Mutating a helical minibinder against a putative licABCH operon regulator

This site posed a problem of mixed chemistry: a binder had to cover aromatic and aliphatic side chains while also accommodating the charges and exposed loop backbone around them. The target was a putative licABCH operon regulator from Peptostreptococcaceae, possibly a single domain of it.

Target sequence: MDTGYVYEDVNVKDFFDRNLYFTDLNCKSKEEVLDFMSDALLKKDIIDEEMKKSYFEREKIATTEIGNMVSMPHGSKGNIKENKIVVGILKEPIDWEYGKVRLVIMLALNNEKILDYEQVFSNIYNKLDTTSKVVNICENKSYEKFIKLF

Starting binder, with two helices and 69 residues: PLDLEALTKEQREELAARIMDALLAAFREFIRERRRDGEDDDEAAERRLRRIIREAIRQTFEAFDRKLQ

Every structure and outcome here was computed, with no binding measurement behind it. Each candidate was made from, and compared with, the best design so far, called the working design.

Candidate 1. L2Y/L24Y was predicted to be harmless, with no clear gain, and was not kept. Binder Y2 retained the backbone hydrogen bond to target Y5 but lost the packing against it. In helix 1, Y24 touched target T64, I66, M72 and H74 as leucine had, reached F121, and hydrogen-bonded to the M72 backbone. The larger side chain apparently fitted, although binder D21 lost its hydrogen bond to target H74.

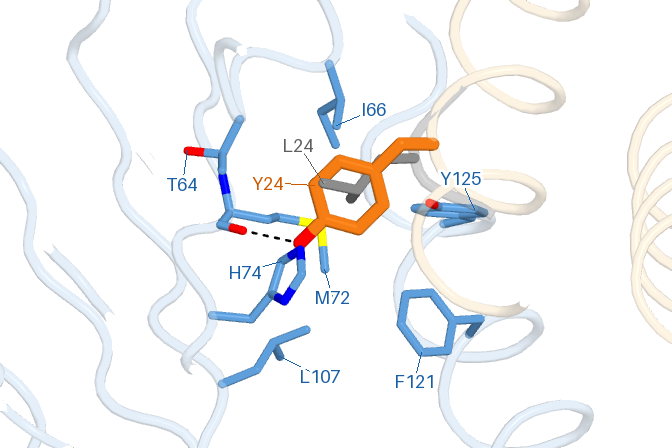
L24Y beside target I66, M72, H74 and F121, with the old side chain gray, the new one orange and target residues blue. Dashes in these pictures mark polar contacts in a single prediction; some don't hold up in repeat predictions, and the text doesn't count them.

Candidate 2. P1H/Q59E left predicted affinity about the same and was set aside. The binder's first residue went from grazing target Y5 to grazing M1, and position 59 in helix 2 engaged nothing consistently in either form. Binder L2 lost its hold on target Y5, which suggested that this loop contact mattered little.

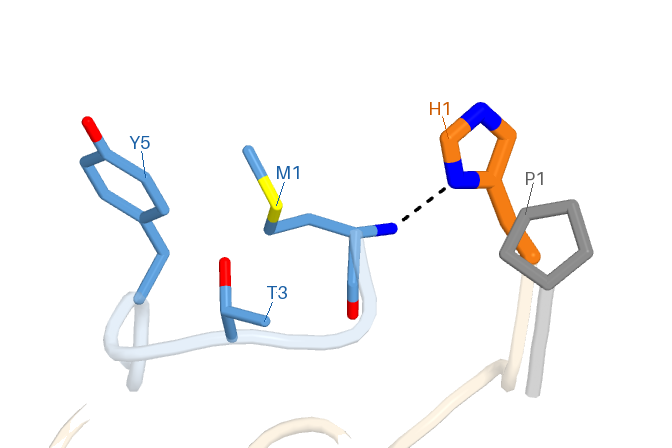
P1H near target M1, T3 and Y5.

Candidate 3. A56T/F61I was a better predicted binder and became the working design. Both positions lay in helix 2, where neither alanine nor threonine at 56 had a lasting target contact. Binder F61 had rested against target T3 and Y5, whereas the smaller I61 met only Y5. These contacts did not explain the gain, and neither mutation was tested alone.

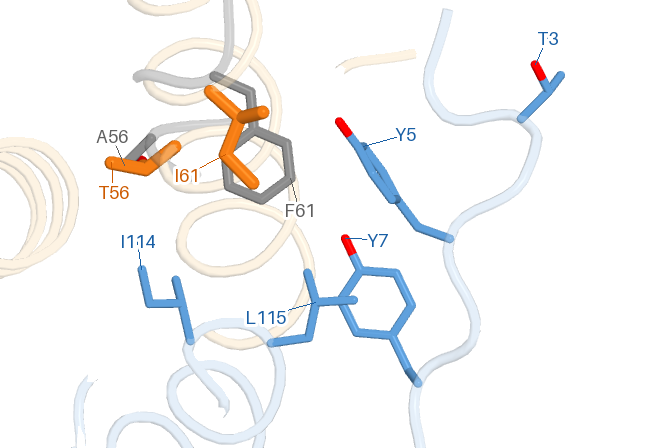
F61I and A56T with target T3, Y5 and Y7.

Candidate 4. R28W/E62G had a neutral predicted effect and was not adopted. Binder R28, in helix 1, had hydrogen-bonded to the backbone of target T63 and E65. Tryptophan instead lay against target E65, I66 and G67, so broader packing may have offset the lost bonds. Binder position 62 had no stable partner before or after.

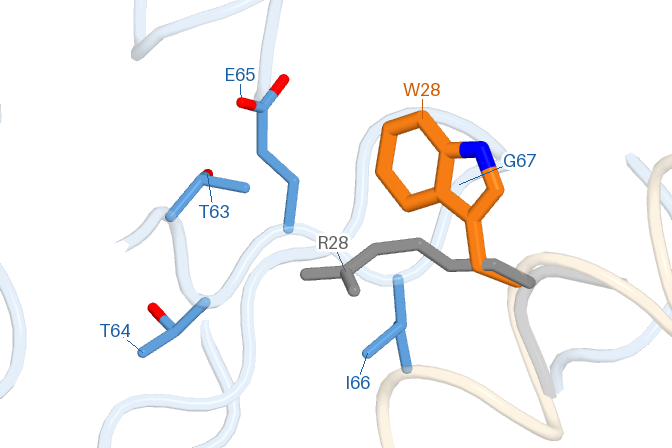
R28W beside the target loop from T63 to G67.

Candidate 5. L24F/F27Y/L49V/R54T was predicted to be very harmful and was discarded. Binder F24 kept leucine's partners, but Y27, while gaining a hydrogen bond to the target Y125 backbone, lost target L128 and D129. In helix 2, V49 no longer reached target Y125 or N126, and T54 replaced a salt bridge to target E118 with a hydrogen bond. Losses along both helices probably added up.

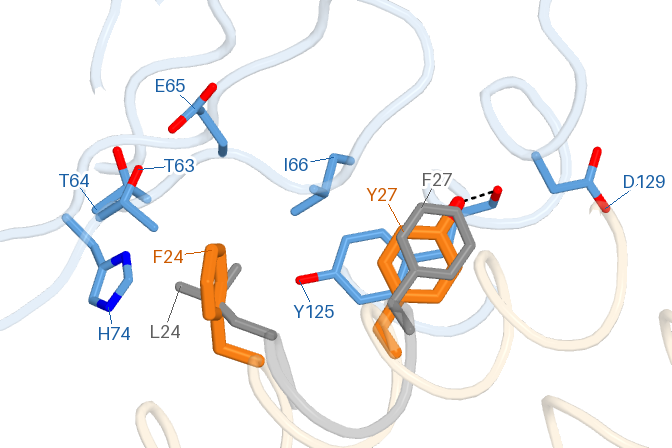
L24F and F27Y with target T64, I66, H74, Y125 and D129.

Candidate 6. With I19V/F27L, predicted affinity was essentially unchanged, and the working design stayed. In helix 1, V19 kept target Y117 and added I114. Binder L27 gave up phenylalanine's contacts with target I66, L128 and D129, but retained Y125 and reached F121. A hydrophobic side chain there evidently did not have to be aromatic.

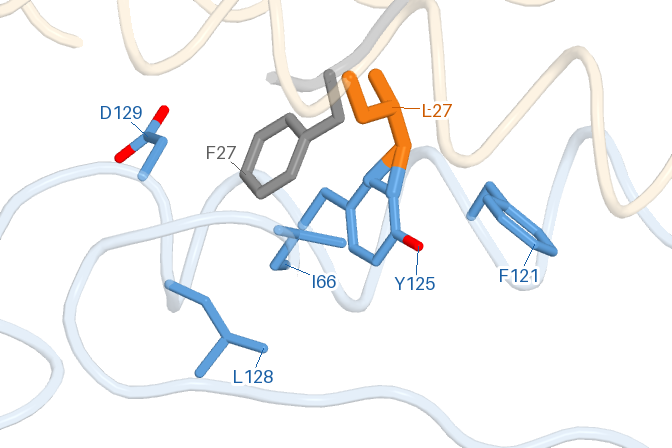
F27L among target I66, F121, Y125, L128 and D129.

Candidate 7. R28A/I53E was a poorer predicted binder and was dropped. Alanine lost binder R28's hydrogen bonds and only brushed target E65 and I66. Binder I53, in helix 2, had nestled among target E118, F121, S122 and Y125. Glutamate gained a hydrogen bond to the S122 backbone, but lost Y125 and brought a negative charge close to E118. Repulsion and reduced packing were both plausible causes.

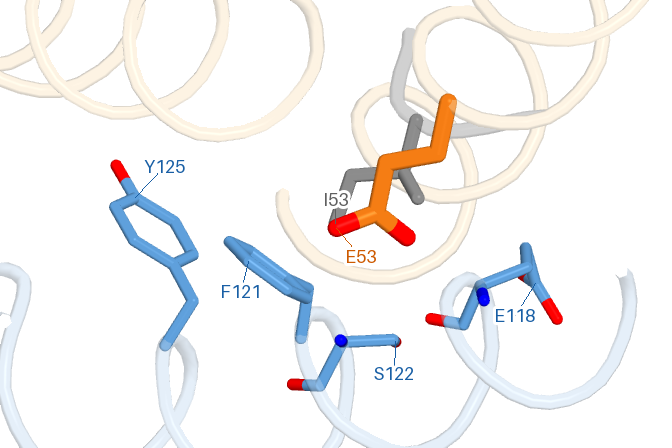
I53E with target E118, F121, S122 and Y125.

Candidate 8. K9T/M20Y made little difference to predicted affinity and was not carried forward. Binder K9 had only skimmed target N79, so threonine had little to lose. Further along helix 1, Y20 kept methionine's contacts with target H74, Y117 and F121, exchanging L109 for L107. This largely hydrophobic patch seemed to have room for a ring, though the hydrogen bond from binder D21 to target H74 disappeared.

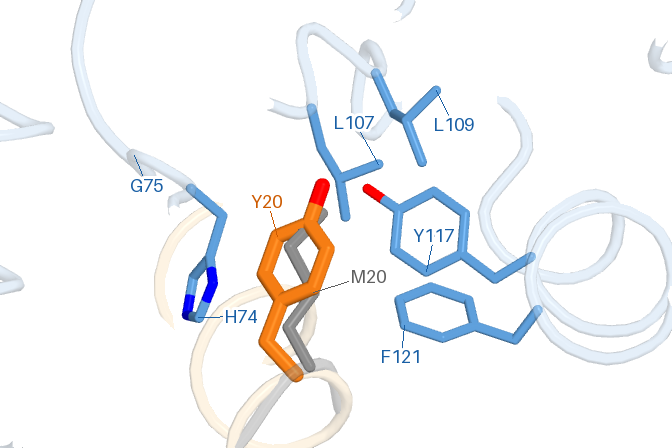
M20Y with target H74, L107, L109, Y117 and F121.

Candidate 9. For L4I/A16I/L23I/F27D, the predicted effect was strongly negative, and the mutations were rejected. Binder I4 moved from target Y5 and L115 to I114, and I16 added target N111. Binder I23 kept target F121 but lost the backbone hydrogen bond to Y125, while D27 retained only Y125 of phenylalanine's partners. Since leucine had been tolerated at 27, a short, charged side chain in those greasy surroundings was a likely, though unproven, cause.

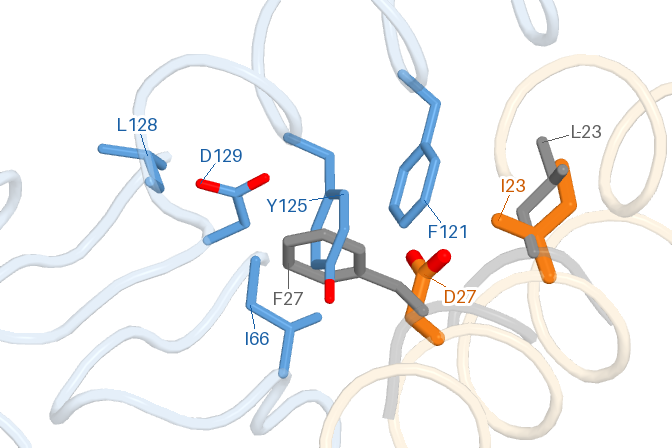
F27D and L23I with target I66, F121, Y125, L128 and D129.

Candidate 10. E13P/D21K/R28L/I53T had much lower predicted affinity and was abandoned. No reliable bound arrangement emerged, so only the old contacts offered clues. Binder D21 had formed a salt bridge with target R58, which lysine would be expected to repel. Leucine could not reproduce binder R28's hydrogen bonds, threonine offered less hydrophobic surface than I53, and proline might have distorted helix 1.

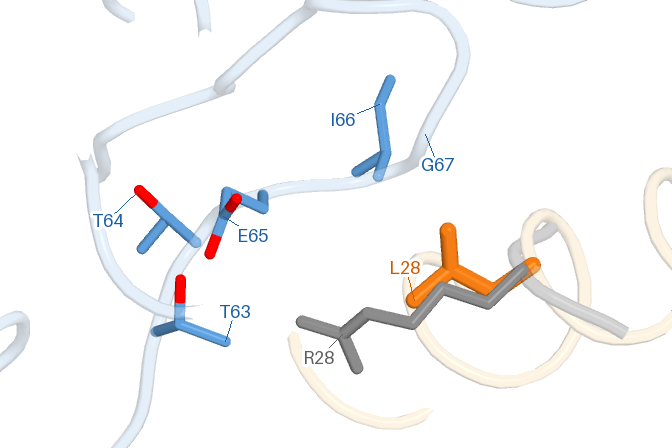
R28L, overlaid on the working design's pose, beside target T63 to G67.

Candidate 11. R12K/A17G/R34E/D42Y was a far poorer predicted binder and was not retained. Binder R12 had touched target N111 and E112, and A17 had skirted S76. Binder R34 and D42 had formed salt bridges with target D129 and K133, respectively. None of the replacements held a consistent target contact. Losing this charge pairing may have loosened the interface, and glycine may have destabilized helix 1.

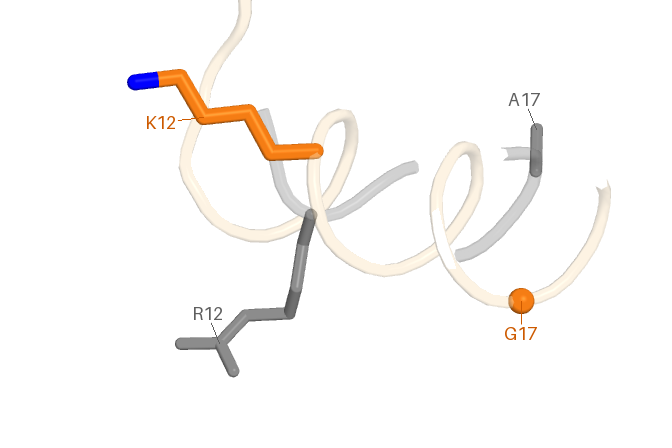
R12K and A17G, with the old binder overlaid on the new pose and no target residue near enough to draw.

Candidate 12. R12L/D21I/F27Y/R54H lowered predicted affinity sharply, leaving the working design in place. The binder could not be placed with confidence. Isoleucine removed the charge that had paired binder D21 with target R58, and mostly neutral histidine was a doubtful substitute for binder R54 opposite target E118. Positions 12 and 27 had also supplied packing, so the cause remained open.

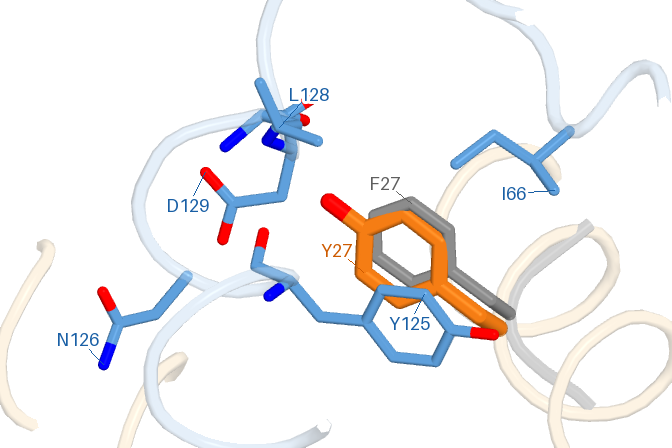
F27Y, superimposed on the working design's pose, with target I66, Y125, L128 and D129.

Candidate 13. E13H/D21E/L23K/F30M was predicted to be severely harmful and was not kept. Its position on the target was uncertain. Binder K23 put a charge where leucine had met the ring of target F121. Binder E21 preserved aspartate's charge, but its extra length may have suited target R58 and H74 less well. Binder F30 had leaned on target D129, while E13 had been only marginally involved.

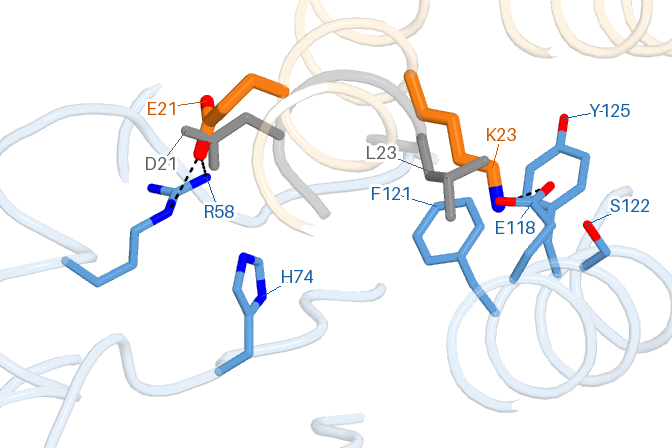
L23K and D21E with target R58, H74, F121 and Y125.

Candidate 14. F30Y/I31L/D42E/R58E had higher predicted affinity and became the working design. Binder R58, in helix 2, had lacked a regular partner. As glutamate, it hydrogen-bonded to target T3 and Y7 and lay against both and Y5, while binder E62 gained a hydrogen bond to Y5. Binder Y30 drew back from target D129, L31 traded target N68 for D129, and E42 preserved the bridge to target K133. The new bonds to the target's hydroxyl-rich N-terminal loop were the likeliest explanation, though no mutation was isolated.

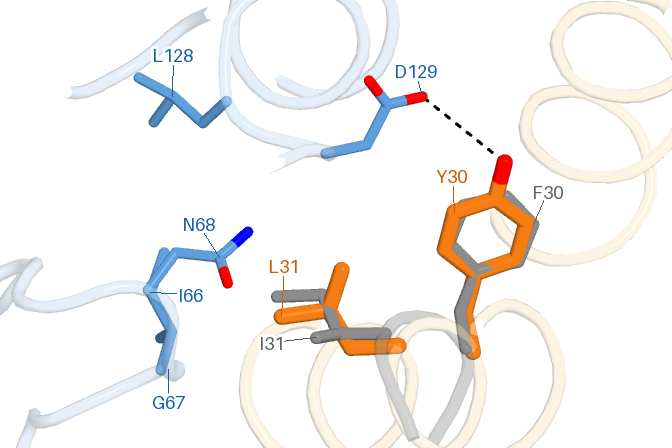
I31L and F30Y near target G67, N68 and D129.

Candidate 15. L15Q/D21N/R54H/E62A had a large negative predicted effect and was discarded. Modelling gave no dependable complex. Asparagine resembled binder D21 in shape but lacked the charge to pair with target R58. The other mutations threatened the contacts of binder L15 with target I114, binder R54 with target E118, and binder E62 with target Y5. Any of these could have contributed.

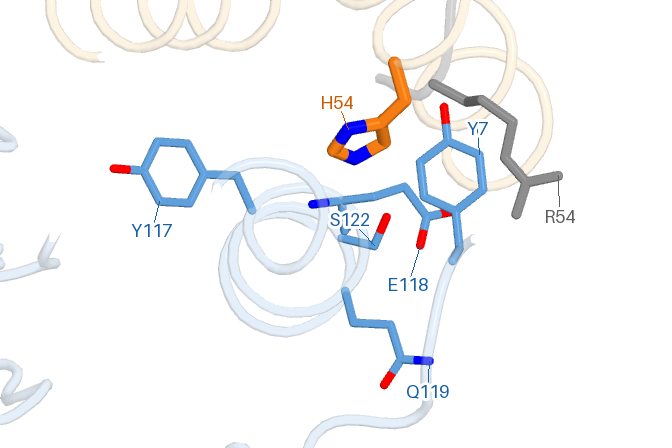
R54H, placed on the working design's pose, with target Y7, Y117 and E118.

Candidate 16. E58S/E62T gave a much poorer predicted binder and was rejected. Neither short side chain kept hold of the target, so the hydrogen bonds to target T3, Y5 and Y7 vanished. Binder R35 also lost its bond to target N68. Replacing E62 had been tolerated in candidate 4, before it had a partner; here, the two glutamates together seemed to supply the reach and hydrogen-bond acceptors that this loop favored.

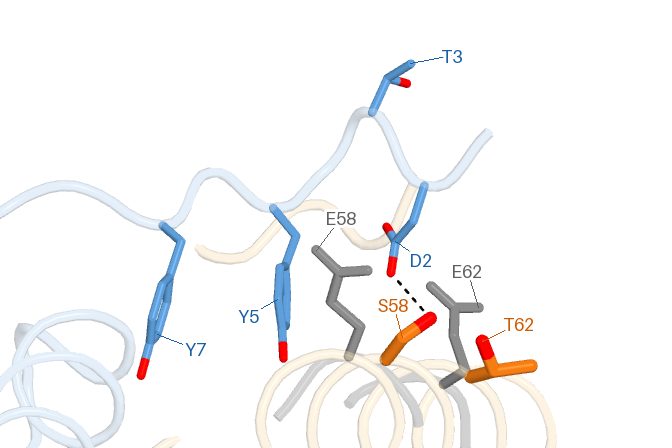
E58S and E62T beside target T3, Y5 and Y7.

The best design overall was candidate 14, a better predicted binder than the start, carrying F30Y/I31L/D42E/A56T/R58E/F61I.

Final sequence: PLDLEALTKEQREELAARIMDALLAAFREYLRERRRDGEDDEEAAERRLRRIIRETIEQTIEAFDRKLQ

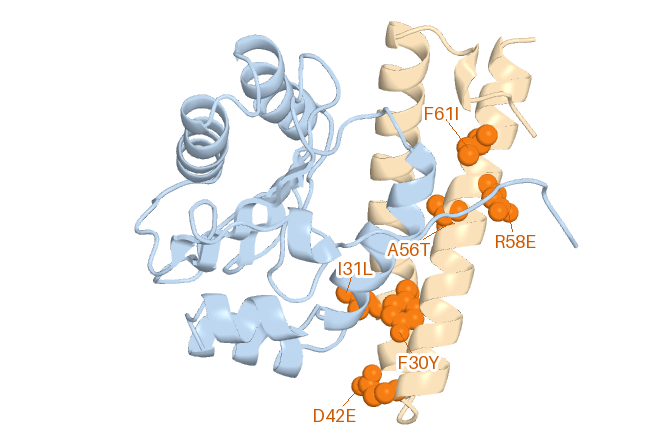
The final complex, with the target pale blue, the binder pale orange and side chains that differ from the start as orange spheres.

The predictions favored a hydrophobic center, with binder positions 20, 23, 24, 27 and 53 covering target I66, H74, Y117, F121 and Y125. Tyrosine was tolerated at 20 and 24, and leucine at 27, without clear gain. Around this center they favored matched polar partners: binder D21 for target R58, binder R54 for target E118, binder R34 and an acid at 42 for target D129 and K133, and binder glutamates at 58 and 62 for target T3, Y5 and Y7. At binder position 28, arginine or tryptophan served the neighboring target loop about equally.

The predictions argued against charges at binder positions 23, 27 and 53, tyrosine at 27, replacing D21 or R54, and shortening the two glutamates together. Every candidate carried several mutations, so these preferences remained inferences from combinations.